Changing a minibinder against a NurA domain protein

The target is a NurA domain-containing protein from Thermoproteota, or possibly one domain of it.

Target sequence: MLTRPPRIKVLEALGSIADGRIREVEPNVAVVTSSTGERQYLVYVDPEKGVAYSDDNGTKYRGYVGYPIIALLMLKGYLPFDKRIADALAGIPWKRLNEKFKRYAIVEKIVKREAAKKGVKPSEIDSYVRIVMNRLSELRLRYVEPPRSLRS

Starting binder, 70 residues: QPLFPPVDLLGMTKAERKAWSKSREPAVDAYLEAVAREARRLGEDAGGDDDDAFSDESDPEEAERRARRQ

A model of the two together, with the target as the first chain:
């Protein structure tokens, strides 16, 4: 069973959509390009079967629902998507922030200040993330590899 | 306006994405320095040595090693 992600991963998912870094390529399958463009992830979700897959580090090595899975679930309508918040998070250098500051609490404060410059209050982000996290927990997703026909 | 204007990374080859990422490094470095100065002014970078931010995007072998840490 995939576990609850860190809060910031919901914001990273919004950022990936606002950046145009995710593309649906088949039903339930997407490709996600990382914030630096250096990696691409294959993403598969099937909430009706309670399964998901992504080869991002968080999903693979920490076993939580990584941001590529969250992003595809938003695109498919299983999680709420807020375009105004997403647009305020466009262009954020997620990899560089996470690696430089090393603490989610600090990165979240930085990102909230960037969003506030675009008119999105920190409390709006808190409320949205809470709703997304609650909906995500209801999906009860297991980590499975996609069918072999989708991996080629 | 976005913090850094997005580009169509999905339409690029791997080599093109790498070149793009390298070309914007100076601007990103300058941004991170400015944000670090602001964090120091606000007292935010005085936190402990606990390192919990996990990059979904870093090198997979490094990420695997960090995930095994307690």

The site spans target helices (Arg96 to Lys118), strands (Arg23, Thr33, Gln40) and loops (Gly37, Pro93). Nothing here is measured: all structures and outcomes are computed predictions. Each round changes the incumbent, the best binder so far, which stays unless a replacement is stated.

1. Binder Arg37, in the first helix, has no steady target contact. True or false: with R37A, predicted binding falls below the incumbent's? Result: False; it is about as good. Alanine makes no contact either, so this side chain seems dispensable.

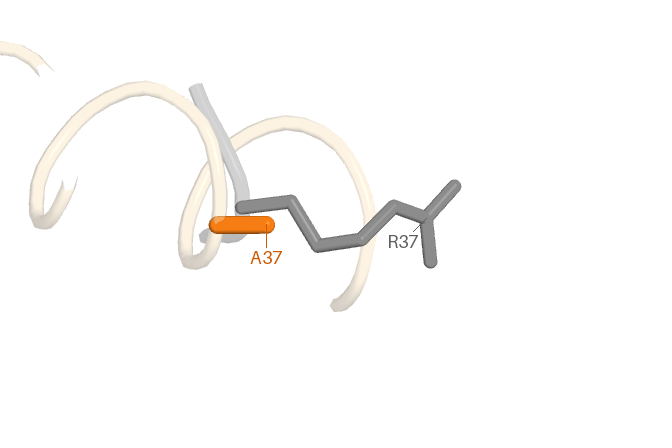
R37A, with no target residue near enough to draw; close-ups show old side chains gray, new ones orange and target residues blue. Throughout, dashed lines are the polar contacts of just the one model drawn; the discussion ignores those that don't recur across predictions.

2. Binder Tyr31, in the same helix, rests on target Pro93 and Glu114, hydrogen-bonding to the latter. Would Y31W outcompete the incumbent? Result: Plausibly not; they are modelled as evenly matched. Tryptophan loses the hydrogen bond but adds target Leu97 and Ile110, and this hydrophobic contact may compensate.

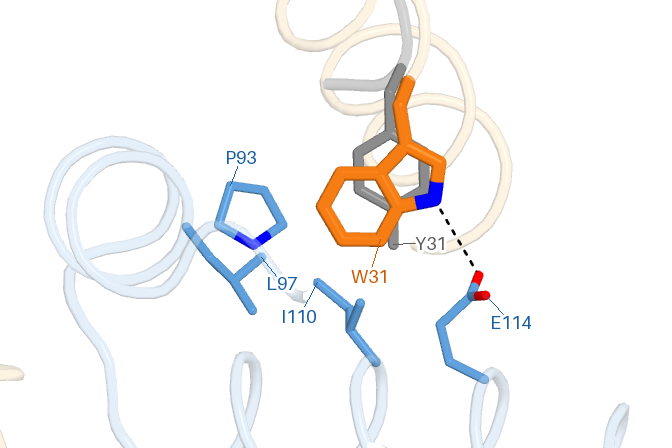
Y31W with target Pro93, Leu97, Ile110 and Glu114.

3. Binder Leu10, in the opening loop, touches target Arg21, Ile22 and Arg23; Tyr31 meets target Pro93 and Glu114; loop residue Phe54 lies against target Asn57, Gly58 and Arg62. Do L10H, Y31L and F54M together favour or disfavour binding? Result: They are predicted to disfavour it. Their packing shrinks to target Arg23, Pro93 and Arg62 respectively, so any could be responsible.

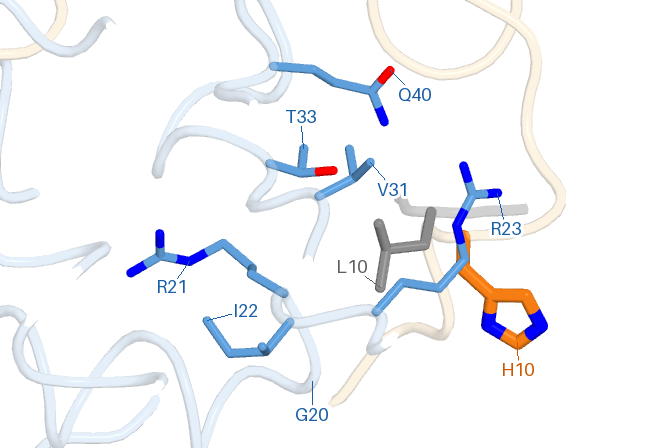
L10H with target Arg21, Ile22 and Arg23.

4. Binder Leu9, also in the opening loop, touches target Arg21 and Thr33. Were the binder to carry L9V, how would it fare? Result: Likely on par with the incumbent. The shorter valine keeps only Thr33, suggesting that reaching Arg21 from here matters little.

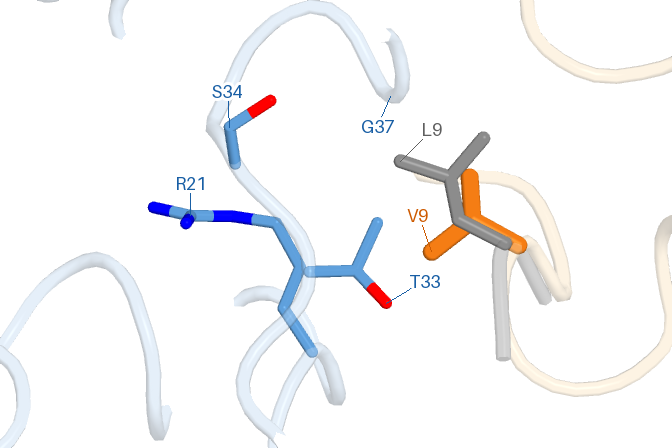
L9V with target Arg21 and Thr33.

5. In the binder's first helix, Ser21 hydrogen-bonds to target Thr36's backbone, Glu25 grazes target Arg96, and Leu42 touches target Arg113. How does a variant with S21N, E25P and L42F stack up? Result: Far behind in predicted binding, with no reliable placement on the target. Proline may disrupt the helix, but no change is tested alone.

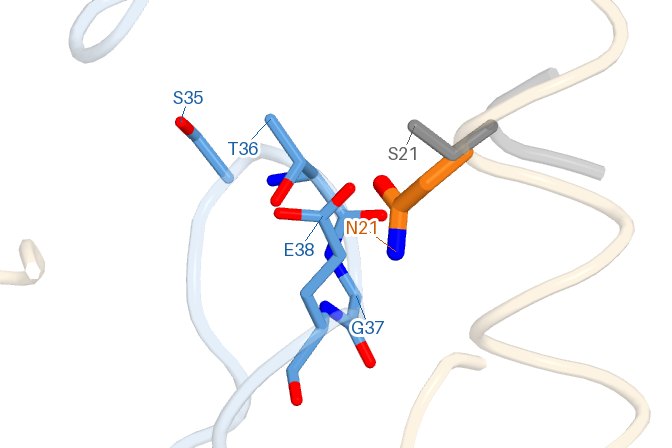
S21N, overlaid on the earlier pose, with target Thr36 and Glu38.

6. Binder Gln1 makes a backbone hydrogen bond to target Lys118, helical Val28 rests on target Pro93 and Arg96, and loop residue Asp52 hydrogen-bonds to target Lys102 and Tyr104. Would Q1S, V28D and D52Y hurt the binder's grip? Result: Yes, predicted binding weakens greatly. The pose moves, the new serine and aspartate lack steady contacts, and the tyrosine lies against target Asn98, Lys102 and Tyr104. Charge replacing Val28 is one possible cause.

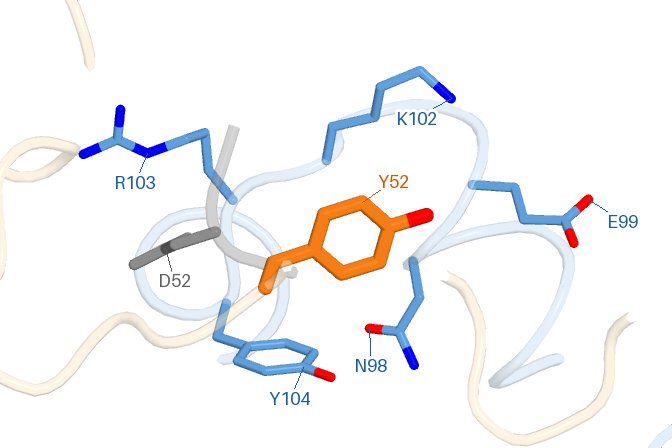
D52Y with target Asn98, Lys102 and Tyr104.

7. Binder Lys22 has no steady contact; in the second helix, Arg66 brushes target Arg62 and Ala67 touches target Tyr61. True or false: with K22R, R66A and A67L, predicted binding falls below the incumbent's? Result: False; it holds level. Leucine adds target Arg62 and the other two make no steady contact, so these positions look peripheral.

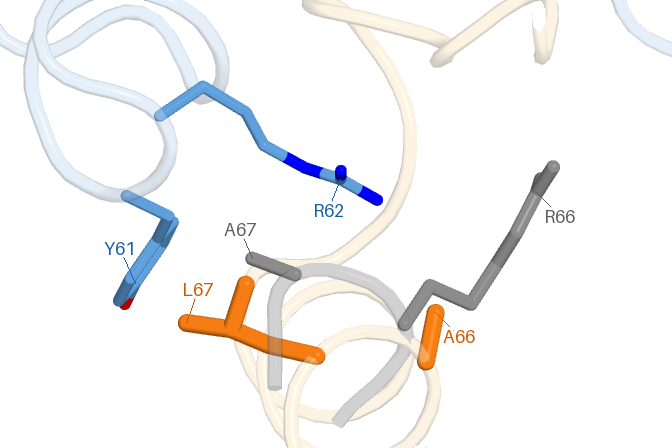
A67L and R66A with target Tyr61 and Arg62.

8. Binder Leu10 lies across target Arg21, Ile22 and Arg23. Would L10Y outcompete the incumbent? Result: No, it is predicted to lose. Tyrosine hydrogen-bonds to target Thr33 and the backbone of Arg21, Arg23 and Val31, but leaves Ile22. The binder's first three residues also lose contacts, which may outweigh the new bonds.

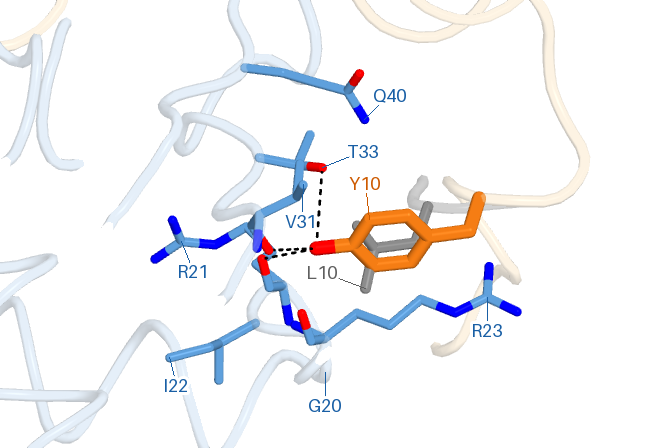
L10Y with target Arg21, Arg23, Val31 and Thr33.

9. Binder loop residue Asp51 touches target Lys102. Does D51E favour or disfavour binding? Result: Neither, by prediction. Glutamate packs against target Tyr104 and pairs with its backbone, while binder Asp52 lets go of that residue, apparently an even trade.

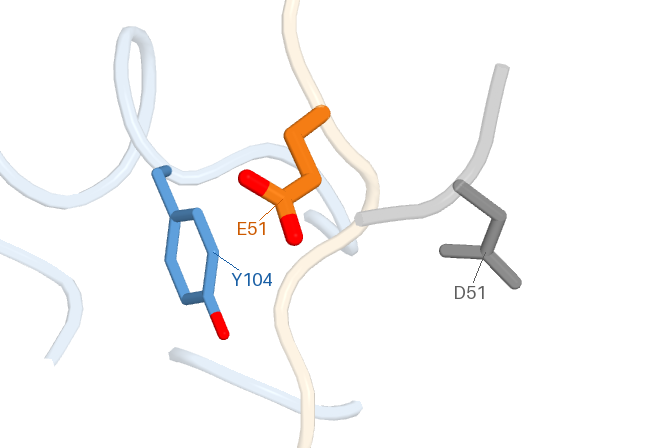
D51E with target Tyr104, the old binder overlaid on the new pose.

10. Binder loop residue Gly11 has no steady contact, Asp51 touches target Lys102, and Asp52 hydrogen-bonds to target Lys102 and Tyr104. Were the binder to carry G11I, D51V and D52E, how would it fare? Result: Likely worse than the incumbent. Isoleucine grazes target Arg23, valine takes up target Tyr104, and glutamate keeps only faint contacts. The blame cannot be divided.

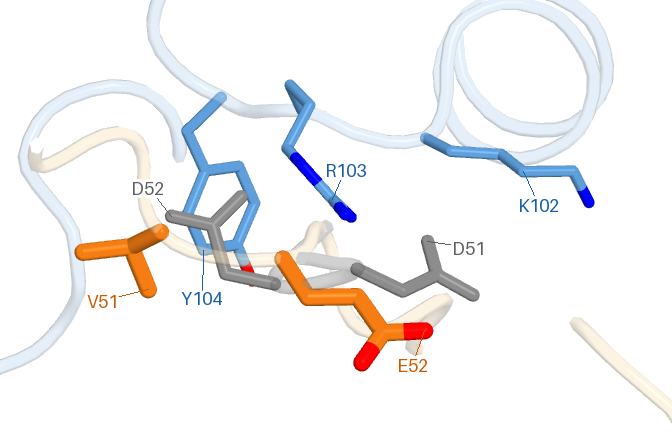
D52E and D51V with target Lys102, Arg103 and Tyr104.

11. Binder Tyr31 covers target Pro93 and hydrogen-bonds to target Glu114. How does Y31M stack up against the incumbent? Result: Far behind in predicted binding. Methionine keeps only Pro93, as leucine did. Since tryptophan is tolerated, a broad aromatic ring reaching Glu114 probably matters more than the hydrogen bond.

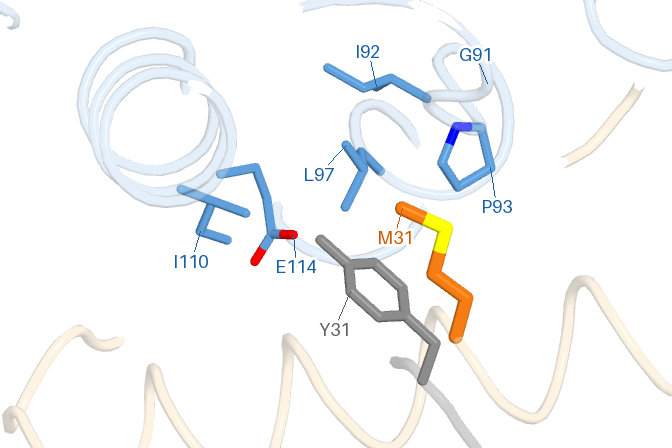
Y31M with target Pro93 and Glu114.

12. Binder Arg17, in the first helix, hydrogen-bonds to target Gly37's backbone and touches Gly37 and Gln40. Would R17T hurt the binder's grip? Result: Yes, predicted binding weakens. Threonine still touches Gly37 but seems too short to keep the bond or reach Gln40.

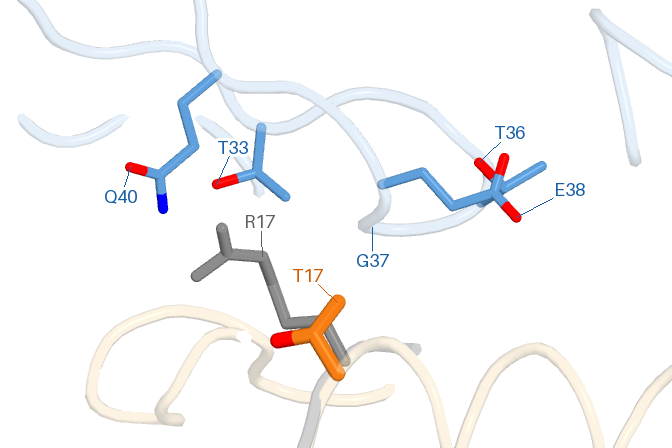
R17T with target Gly37 and Gln40.

13. In the binder's loops, Leu10 touches target Arg21 to Arg23, Asp45 has no steady contact, and Ala53 meets target Lys102 to Tyr104. True or false: with L10W, D45I and A53W, predicted binding falls below the incumbent's? Result: False; it improves, and this becomes the incumbent. Binder Trp10 adds target Val31 to Thr33 and bonds to Gly20's backbone. Binder Ile45 brushes target Phe101, Arg103 and Ile106, and binder Trp53 touches target Glu99, Lys102 and Tyr104. Added hydrophobic surface may help, though no single change earns the credit.

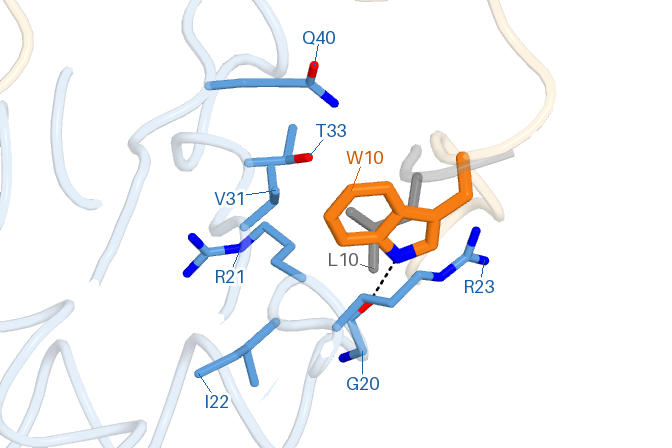
L10W with target Gly20, Arg21, Arg23, Val31 and Thr33.

14. Binder Trp10 now spans target Gly20 to Arg23 and Val31 to Thr33. Would W10P outcompete the incumbent? Result: Plausibly not; they are modelled as evenly matched. Proline keeps only target Arg21 and Arg23, so the tryptophan's extra contacts seem unnecessary, unless a stiffer loop compensates.

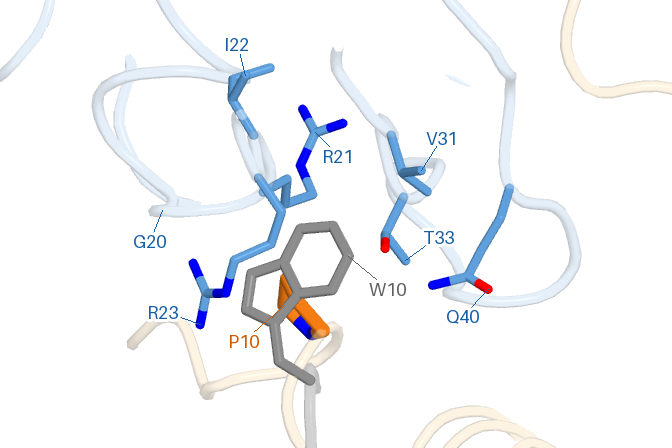
W10P with target Arg21 and Arg23.

15. Binder Pro6, in the opening loop, touches target Asp19. Does P6I favour or disfavour binding? Result: It is predicted to favour it, and joins the incumbent. Isoleucine touches the same Asp19, so the contacts do not explain the gain.

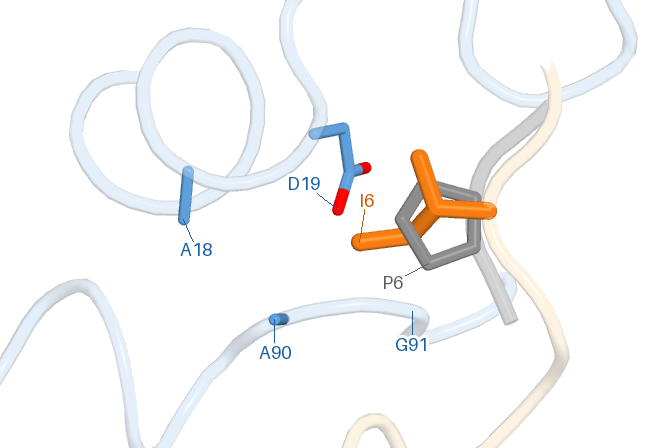
P6I with target Ala18, Asp19, Ala90 and Gly91.

16. Binder loop residue Glu57 touches target Ser34 and Lys95 and hydrogen-bonds to target Ser35 and Tyr67. Were the binder to carry E57S, how would it fare? Result: Likely better, and it becomes the incumbent. Serine has no steady contact, the pose shifts, and binder Ile45 settles against target Ile106. Releasing the glutamate may let the rest sit better.

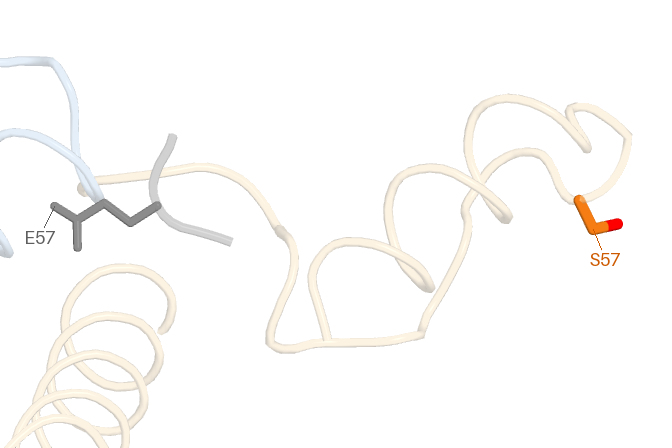
E57S, the old binder overlaid on the new pose, with no target residue near enough to draw.

17. Binder Val28 rests on target Pro93 and Arg96. How does V28D alone stack up against the incumbent? Result: Far behind in predicted binding, with no dependable pose. As round 6 hinted, burying a carboxylate against Pro93 is probably costly, despite the neighbouring arginine.

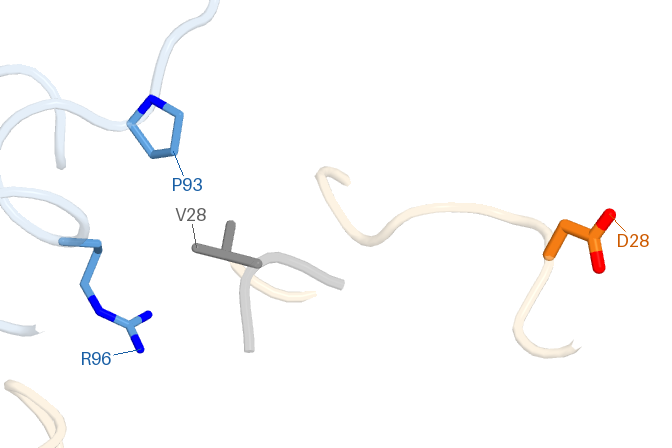
V28D, overlaid on the earlier pose, with target Pro93 and Arg96.

18. Binder Lys18, in the first helix, touches target Glu38. Would K18Y hurt the binder's grip? Result: No, predicted binding holds steady. Tyrosine also touches Glu38, suggesting that positive charge is not needed here.

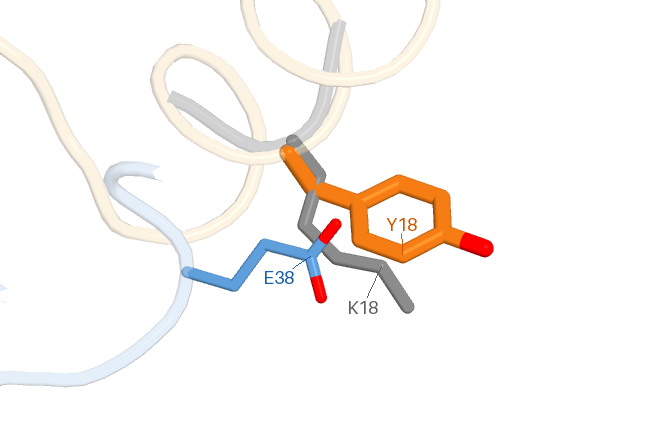
K18Y with target Glu38.

19. Binder Arg17 still bonds to target Gly37's backbone and touches Gly37 and Gln40. True or false: with R17H, predicted binding falls below the incumbent's? Result: True. Histidine keeps the hydrogen bond but loses the packing, and binder Ser21 and Arg24 lose contacts too. Like threonine, it misses Gln40, so arginine's reach probably matters.

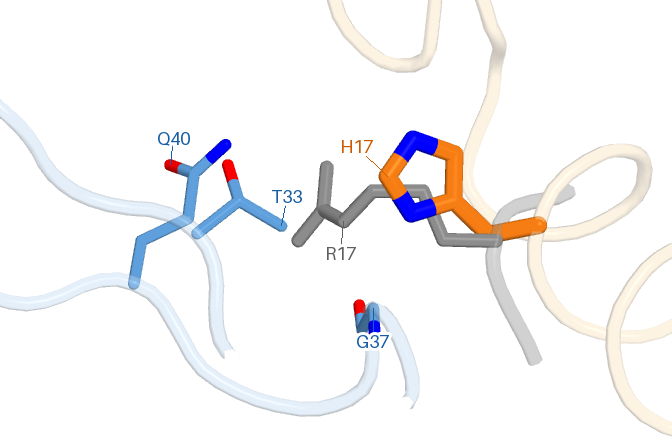
R17H with target Thr33, Gly37 and Gln40.

The best design comes from round 16 and carries P6I, L10W, D45I, A53W and E57S. Its predicted binding is far better than the starting binder's, and its interface is modelled with confidence.

Final binder: QPLFPIVDLWGMTKAERKAWSKSREPAVDAYLEAVAREARRLGEIAGGDDDDWFSDSSDPEEAERRARRQ

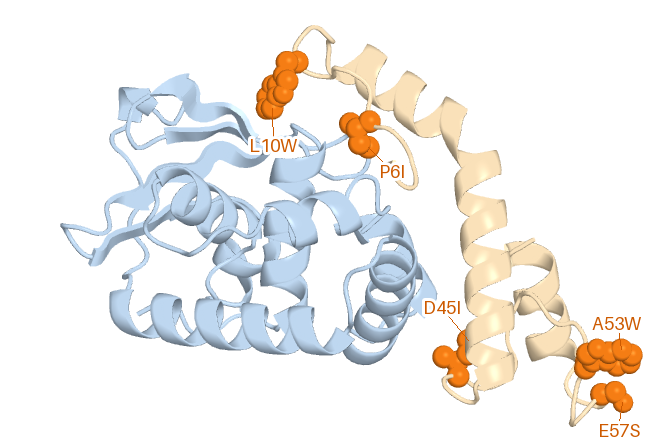
The final complex, with the target pale blue, the binder pale orange and side chains that differ from the start as orange spheres.

The predictions favour a binder anchored by its first helix. It needs an aromatic ring at position 31, spanning target Pro93 and Glu114, a nonpolar residue such as valine at 28, and arginine at 17 to reach target Gly37 and Gln40. Though not tested singly, binder Leu32, Val35, Ala36 and Ile45 cover the target's hydrophobic patch of Leu97, Phe101, Ile106 and Ile110. Around it, binder Asp29, Glu33 and Glu44 form salt bridges with target Arg96, Lys100 and Arg113 respectively.

In the binder's loops, the predictions favour isoleucine at 6, tryptophan or proline at 10, and serine over glutamate at 57; nothing beyond Ile45 keeps a steady target contact in the final model. They disfavour aspartate at 28, methionine at 31, threonine or histidine at 17, and tyrosine at 10, whose extra hydrogen bonds come with weaker predicted binding.